Mutating a minibinder against a HEAT repeat protein

The target is a HEAT repeat domain-containing protein from Actinomycetes, possibly a single domain of it.

Target sequence: MTSVSMQDVRRVLEPEEPDYAAMSELGTESLPHLRTLLQGDDQMLASKSAYAASLLEGDQGQDVILSAARSDDPVLRVAAASAAANLPGSSATDVLLGLAADEDAGVRKVALSSIPPDVPKELVSRLQDAAAEAEDGTQRQ

Starting binder, a 64-residue minibinder: SAEVERMIEEIWELAYQLPVPPYMATLFHLLKIKRIGKKDPEKAIKLLEEYREVVEKMIERFSQ

Co-folded model of the target and the binder:
Amino acid sequence: MTSVSMQDVRRVLEPEEPDYAAMSELGTESLPHLRTLLQGDDQMLASKSAYAASLLEGDQGQDVILSAARSDDPVLRVAAASAAANLPGSSATDVLLGLAADEDAGVRKVALSSIPPDVPKELVSRLQDAAAEAEDGTQRQ
Amino acid sequence: SAEVERMIEEIWELAYQLPVPPYMATLFHLLKIKRIGKKDPEKAIKLLEEYREVVEKMIERFSQ
Repeated sequence: MTSVSMQDVRRVLEPEEPDYAAMSELGTESLPHLRTLLQGDDQMLASKSAYAASLLEGDQGQDVILSAARSDDPVLRVAAASAAANLPGSSATDVLLGLAADEDAGVRKVALSSIPPDVPKELVSRLQDAAAEAEDGTQRQ
Repeated sequence: SAEVERMIEEIWELAYQLPVPPYMATLFHLLKIKRIGKKDPEKAIKLLEEYREVVEKMIERFSQ
């Protein structure tokens, strides 16, 4: 009967090396707090919150991860890319399609490293091609 | 400060050459220095100068 507080979530995420395993114990009741932290001014907590959302059951944190993926802040977009590795393949693809073609080379790098094994080869090739096209465009500059 | 932000961007771009695990570690380290720079920009600049050398050494180690 104990509800999950913001303090419970912050206790997991604030340490330098968060105990991410504890996120599954907190469960989906943590989602309102993760959304709040994602929108806050602390980039480190926001990034950790995006990743932590991927550790919830199934794809229940996907809306948090997609919000991070659409951020103007490349730090948050990198966190979203990293988080995608923990999502079911179809949900991960929804997150990764834009991130693989991102303007930031670091975002593209992490996106390609975060493709779950259940993503079909055709989609993996599409993601790799999108990244190669984006890299070629930025390299000509 | 604009100088702190510029140095962070430069180091993060430099770190692109690293494998993903150390690349992510570099990012979080830069965010810690950014937090310091909110109150003490001169200290953050010194820490960033020192950390750039650490990143360059990591790149050499991973590039064989």

Every structure and binding outcome here comes from prediction, not from measurement.

The first trial makes Trp12→Tyr and Tyr23→Arg in the binder. Trp12, on the first helix, rests against the target's Pro74, Val75 and Val78, while Tyr23, on the second, lies against its Gly106, Lys109 and Val110. The variant is predicted to bind far less avidly than the parent sequence and is discarded. No reliable binding position emerges, so new contacts cannot be read. Tyrosine offers less nonpolar surface than tryptophan, and arginine would bring positive charge near the target's Lys109; either could be responsible.

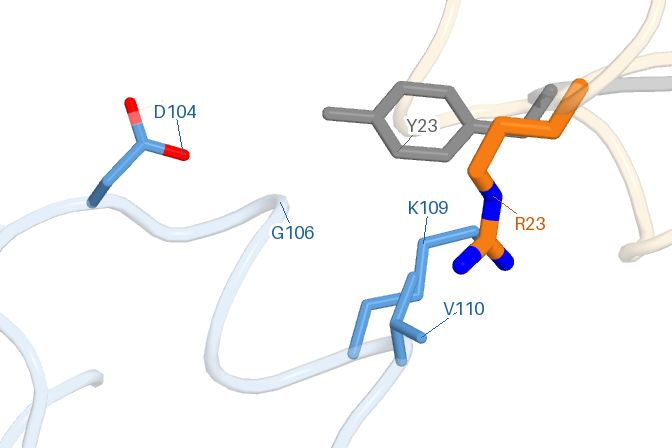
Tyr23→Arg overlaid on the parent pose near target Gly106, Lys109 and Val110, with the old side chain gray, the new one orange and target residues blue. The close-ups each come from a single predicted structure, whose polar contacts are dashed; some don't hold up in repeat predictions, and the text doesn't count them.

The second trial makes Pro19→Glu and Leu27→Glu. Pro19, in the binder's loop, only grazes the target's Lys109, and Leu27, on the second helix, contacts target Val75. The model indicates severely impaired binding, and neither mutation is kept. The placement is uncertain. Burying a carboxylate against valine would be costly, though losing proline could also loosen the loop.

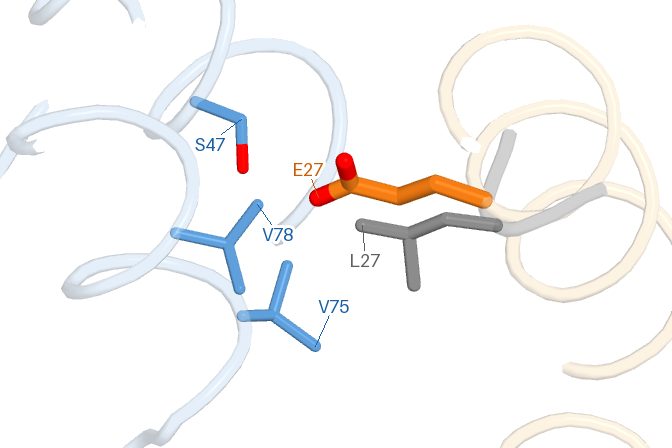
Leu27→Glu overlaid on the parent pose near target Ser47, Val75 and Val78.

The third trial makes Leu31→Phe and Lys32→Glu on the second helix. Leu31 nestles against target Gln43 and Met44, while Lys32 touches Met44 and forms a salt bridge with target Glu16. Modelled with the target, the variant appears a much weaker binder, so the parent sequence stands. Its geometry is unresolved, but reversing the charge would turn attraction to Glu16 into repulsion, and phenylalanine may be too bulky.

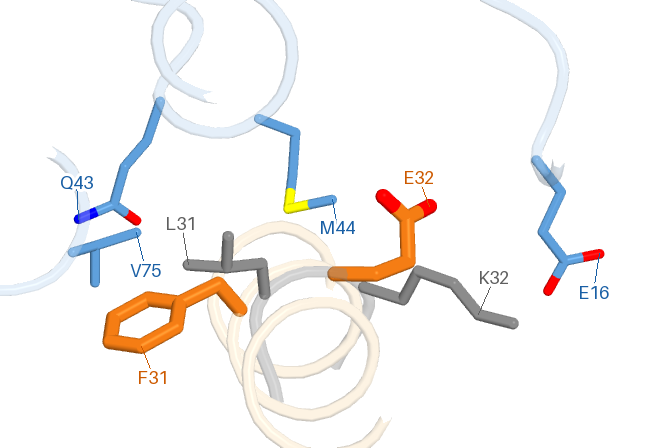
Leu31→Phe and Lys32→Glu beside target Glu16, Gln43, Met44 and Val75.

The fourth trial makes Tyr23→Met and Leu31→Arg, replacing the ring over target Gly106, Lys109 and Val110 and the leucine against target Gln43 and Met44. With these mutations, the predicted complex is far weaker, and both are dropped. The binder finds no dependable position. Methionine lacks a flat face to lay over glycine, and arginine would put charge where a hydrocarbon fits.

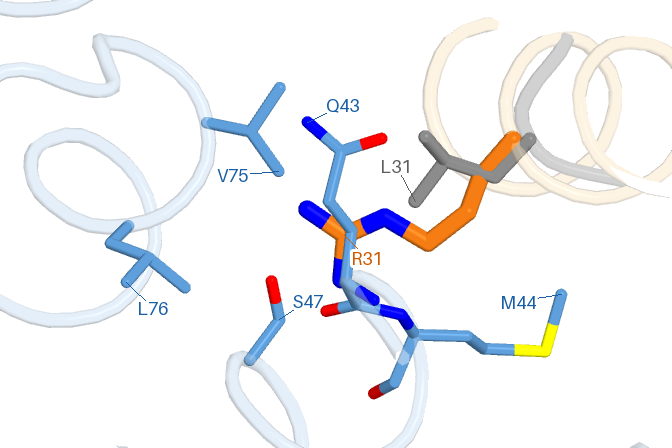
Leu31→Arg overlaid on the parent pose near target Gln43, Met44, Ser47 and Val75.

The fifth trial makes Tyr16→Ile on the first helix. Tyr16 contacts target Ala105, Gly106 and Lys109, with a backbone hydrogen bond to Lys109. This mutation is predicted to strengthen the interaction, and it joins the parent sequence. Ile16 keeps the hydrogen bond and the packing with Ala105 and Lys109, but not Gly106. The contacts do not explain the gain, although a compact side chain may sit more easily here. Since the mutation comes alone, the credit is its own.

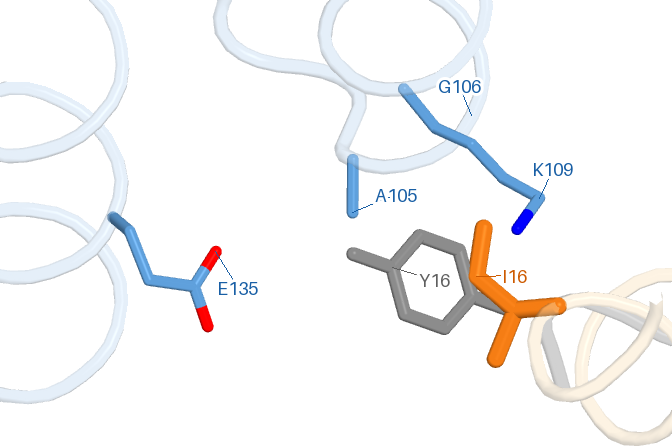
Tyr16→Ile beside target Ala105, Gly106 and Lys109.

The sixth trial makes Ile16→Phe and Leu18→Tyr. Ile16 touches target Ala105 and Lys109, and both it and the loop residue Leu18 form backbone hydrogen bonds to Lys109. What the pair produces in the model is much weaker binding, and it is set aside. No clear arrangement is found. Tyrosine was tolerated at position 16, so a ring there is unlikely to be the whole explanation; added bulk at 18 may disturb the loop.

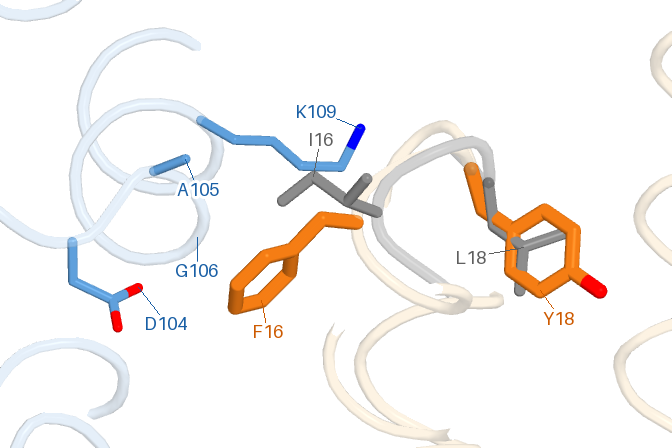
Ile16→Phe and Leu18→Tyr overlaid on the parent pose near target Ala105, Gly106 and Lys109.

The seventh trial makes Trp12→Arg and Val20→Ile. Trp12 covers target Pro74, Val75 and Val78, and Val20, at the start of the second helix, now touches target Lys109 and Ser113. The variant is expected to bind more avidly, and it becomes the parent sequence. Arg12 gives up the valines but keeps Pro74 and forms a salt bridge with target Asp104, while Ile20 adds contact with target Val110. Elsewhere, the binder's Ile16 shifts its packing from Lys109 to Gly106, Met24 leaves Val110, and Arg35 leaves Met44. The charge pair, the fuller packing at 20, or both may account for the gain.

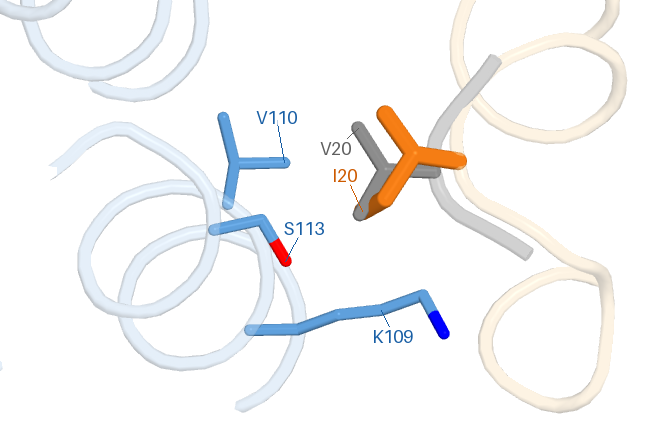
Val20→Ile beside target Lys109, Val110 and Ser113.

The eighth trial makes Ile20→Met and Phe28→Arg. Ile20 meets target Lys109, Val110 and Ser113, and Phe28, on the second helix, leans on target Ser47 and Lys48. The model reports essentially unaltered binding, so the parent sequence is retained. Met20 has the same partners as isoleucine, whereas Arg28 merely brushes target Met44. The binder's Arg35 gains a salt bridge with target Glu14 and packing with Asp42 and Met44, while its Tyr23 loses Gly106. The ring at 28 seems dispensable, though gains and losses may cancel.

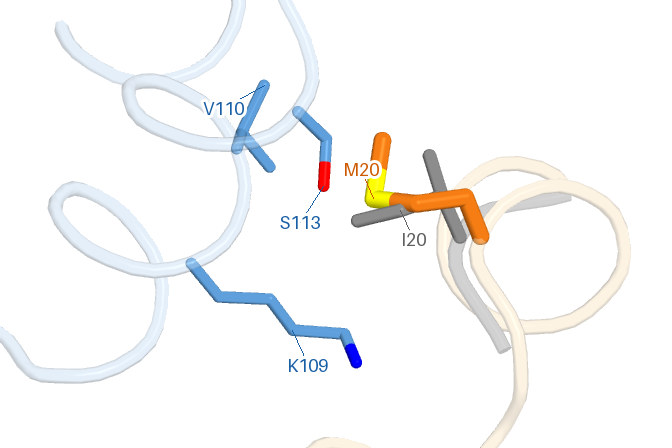
Ile20→Met beside target Lys109, Val110 and Ser113.

The ninth trial makes Ile16→Glu and Leu31→Ala. Ile16 sits against target Ala105 and Gly106 and hydrogen bonds through its backbone to Lys109, while Leu31 contacts target Gln43 and Met44. In the modelled complex this variant looks far weaker, and it is not carried forward. Its position is ill defined. Glutamate would place charge on a small nonpolar patch, and alanine probably leaves a gap.

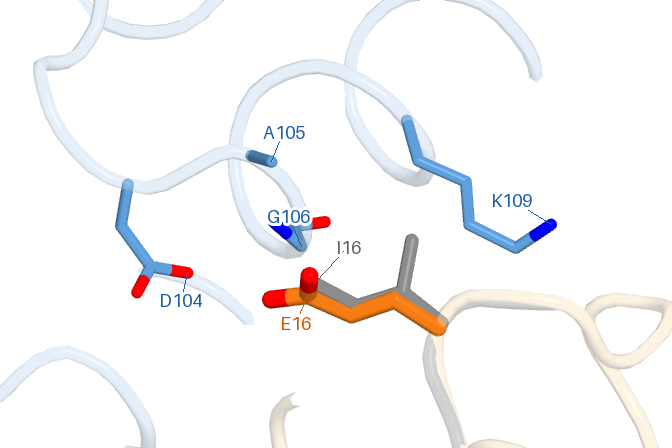
Ile16→Glu overlaid on the parent pose near target Asp104, Ala105, Gly106 and Lys109.

The tenth trial makes Arg12→Met and Lys32→Leu. Arg12 pairs with target Asp104 and touches Pro74; Lys32 pairs with target Glu16 and touches Met44. When these mutations are introduced, the computed complex is much weaker, and the parent sequence stays. No trustworthy structure results. Neither replacement can form a salt bridge, which plausibly matters more than any added hydrophobic contact.

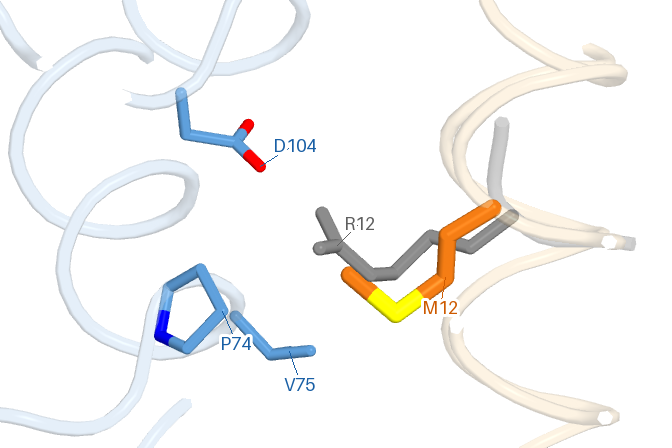
Arg12→Met beside target Pro74, Val75 and Asp104.

The eleventh trial makes Arg12→His and Leu31→Gln, altering the residue that meets target Pro74 and Asp104 and the one against target Gln43 and Met44. The pair is predicted to weaken the interaction greatly and is discarded. The model cannot settle on a placement. Histidine is short and mostly uncharged, so it may miss Asp104, while glutamine is a polar substitute for leucine.

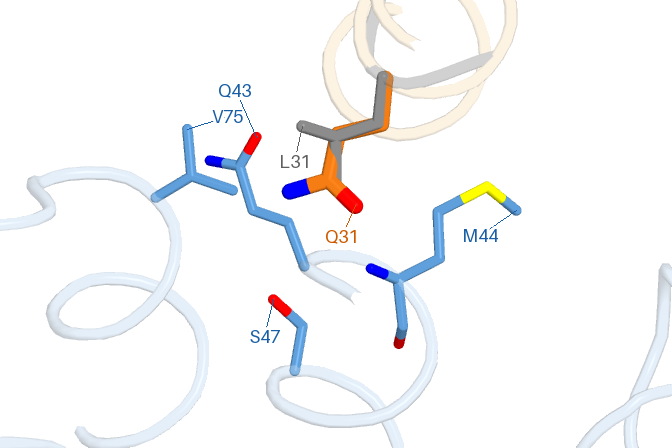
Leu31→Gln overlaid on the parent pose near target Gln43, Met44, Ser47 and Val75.

The twelfth trial makes Arg12→Ile and Arg35→Leu. Arg12 contacts target Pro74 and Asp104, and Arg35, further along the second helix than Lys32, forms a salt bridge with target Asp42. The predicted result is far weaker binding, so neither is adopted. The new contacts are unknown. Both charge pairs would vanish, and isoleucine probably cannot compensate with the broad packing tryptophan once supplied.

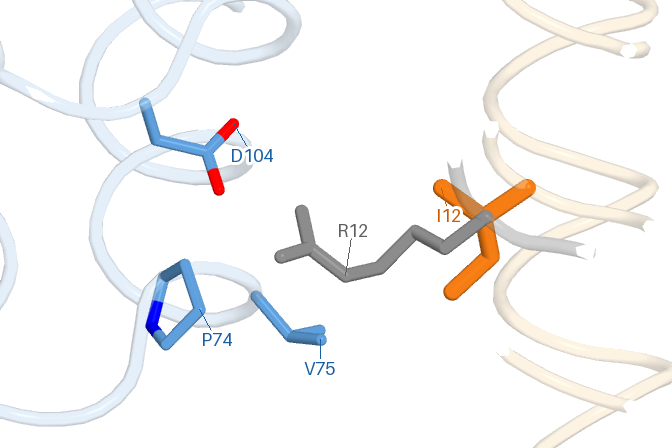
Arg12→Ile beside target Pro74, Val75 and Asp104.

The thirteenth trial makes Ile16→Val and Phe28→Met. Ile16 contacts target Ala105, Gly106 and, through its backbone, Lys109; Phe28 contacts target Ser47 and Lys48. The variant is predicted to bind more avidly, and both mutations enter the parent sequence. Val16 preserves the interactions of isoleucine, and Met28 only skims target Met44, Ser47 and Val75. The contacts offer no clear explanation, though slimmer side chains might let the helices settle better.

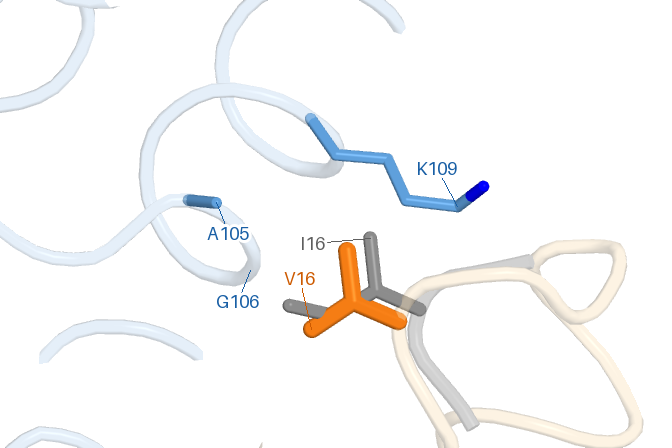
Ile16→Val beside target Ala105, Gly106 and Lys109.

The fourteenth trial makes Tyr23→Trp and Lys34→Asn on the second helix. Tyr23 lies over target Gly106 and Val110, and Lys34 both touches and hydrogen bonds to target Gln43. Modelling points to badly impaired binding, and the pair is dropped. There is no credible complex to inspect. Tryptophan may be too large for the site, or asparagine may alter the helix or its contact with Gln43.

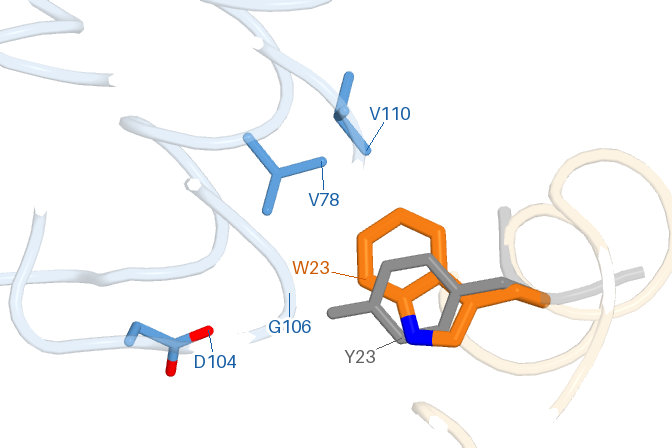
Tyr23→Trp beside target Val78, Gly106 and Val110.

The fifteenth trial makes Glu13→Lys and Leu31→Ile. Glu13, on the first helix, has no lasting target contact, while Leu31 rests on target Gln43 and Met44. Modelled with the target, the variant appears a stronger binder and becomes the parent sequence. Lys13 also makes no consistent contact, and Ile31 keeps the same partners. The binder's Lys34 loses its hold on Gln43, suggesting that this interaction is not essential. The contacts leave the gain unexplained; a better shape at 31 or longer-range attraction to the acidic target might contribute.

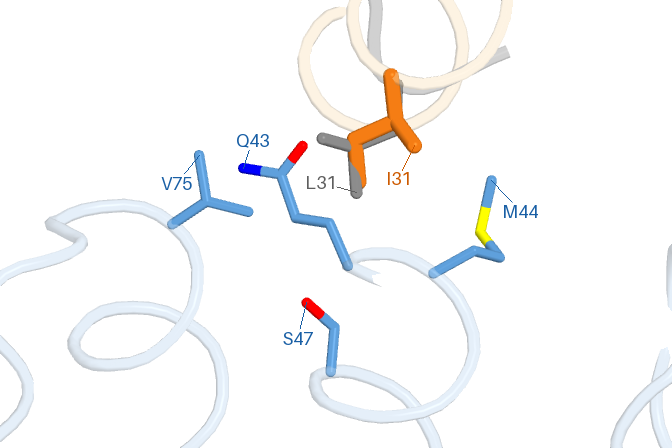
Leu31→Ile beside target Gln43, Met44, Ser47 and Val75.

The sixteenth trial makes Leu27→Phe and Ile31→Val. Leu27 now contacts target Val78, and Ile31 contacts target Gln43 and Met44. With these mutations, the predicted complex is far weaker, and the parent sequence is kept. The binder cannot be placed with confidence. Phenylalanine may crowd Val78, valine may underfill its site, or both.

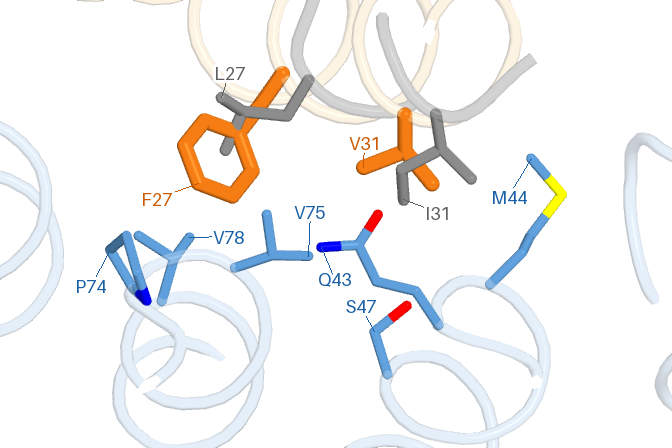
Ile31→Val and Leu27→Phe beside target Gln43, Met44, Val75 and Val78.

The best design overall comes from the fifteenth trial and carries Trp12→Arg, Glu13→Lys, Tyr16→Val, Val20→Ile, Phe28→Met and Leu31→Ile. It is predicted to bind far better than the starting binder, with a confidently modelled interface.

Final sequence: SAEVERMIEEIRKLAVQLPIPPYMATLMHLIKIKRIGKKDPEKAIKLLEEYREVVEKMIERFSQ

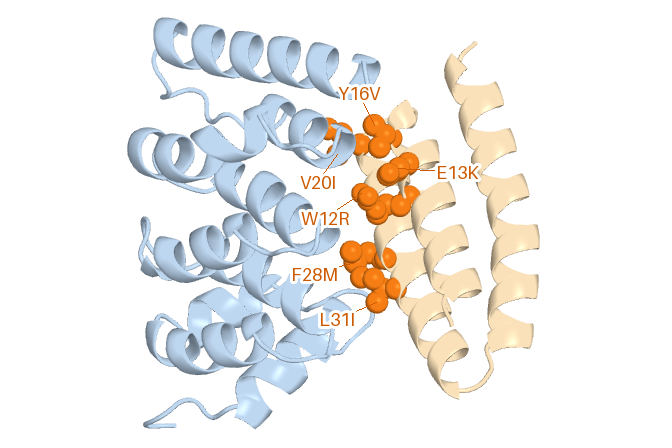
The final complex, with the target pale blue, the binder pale orange and side chains that differ from the start as orange spheres.

The predictions favor a nonpolar binding face supported by positive charges. The binder's Arg12, Lys32 and Arg35 pair with the target's Asp104, Glu16 and Asp42, respectively. Position 16 favors a compact, branched side chain against target Ala105 and Gly106, with the backbone at 16 and 18 hydrogen bonding to target Lys109. On the second helix, the favored residues are isoleucine at 20 against target Lys109 and Val110, tyrosine at 23 over Gly106 and Val110, Met24 and Leu27 against Val78, and isoleucine or leucine at 31 against Gln43 and Met44. Position 28 seems more permissive, with methionine finally resting on target Met44.

The predictions disfavor removing those positive charges, putting acids at 16 or 27, replacing Tyr23, adding bulk at 18 or 27, and making position 31 smaller, larger or polar. Each of these warnings comes from paired mutations, so the blame on any single substitution remains an inference.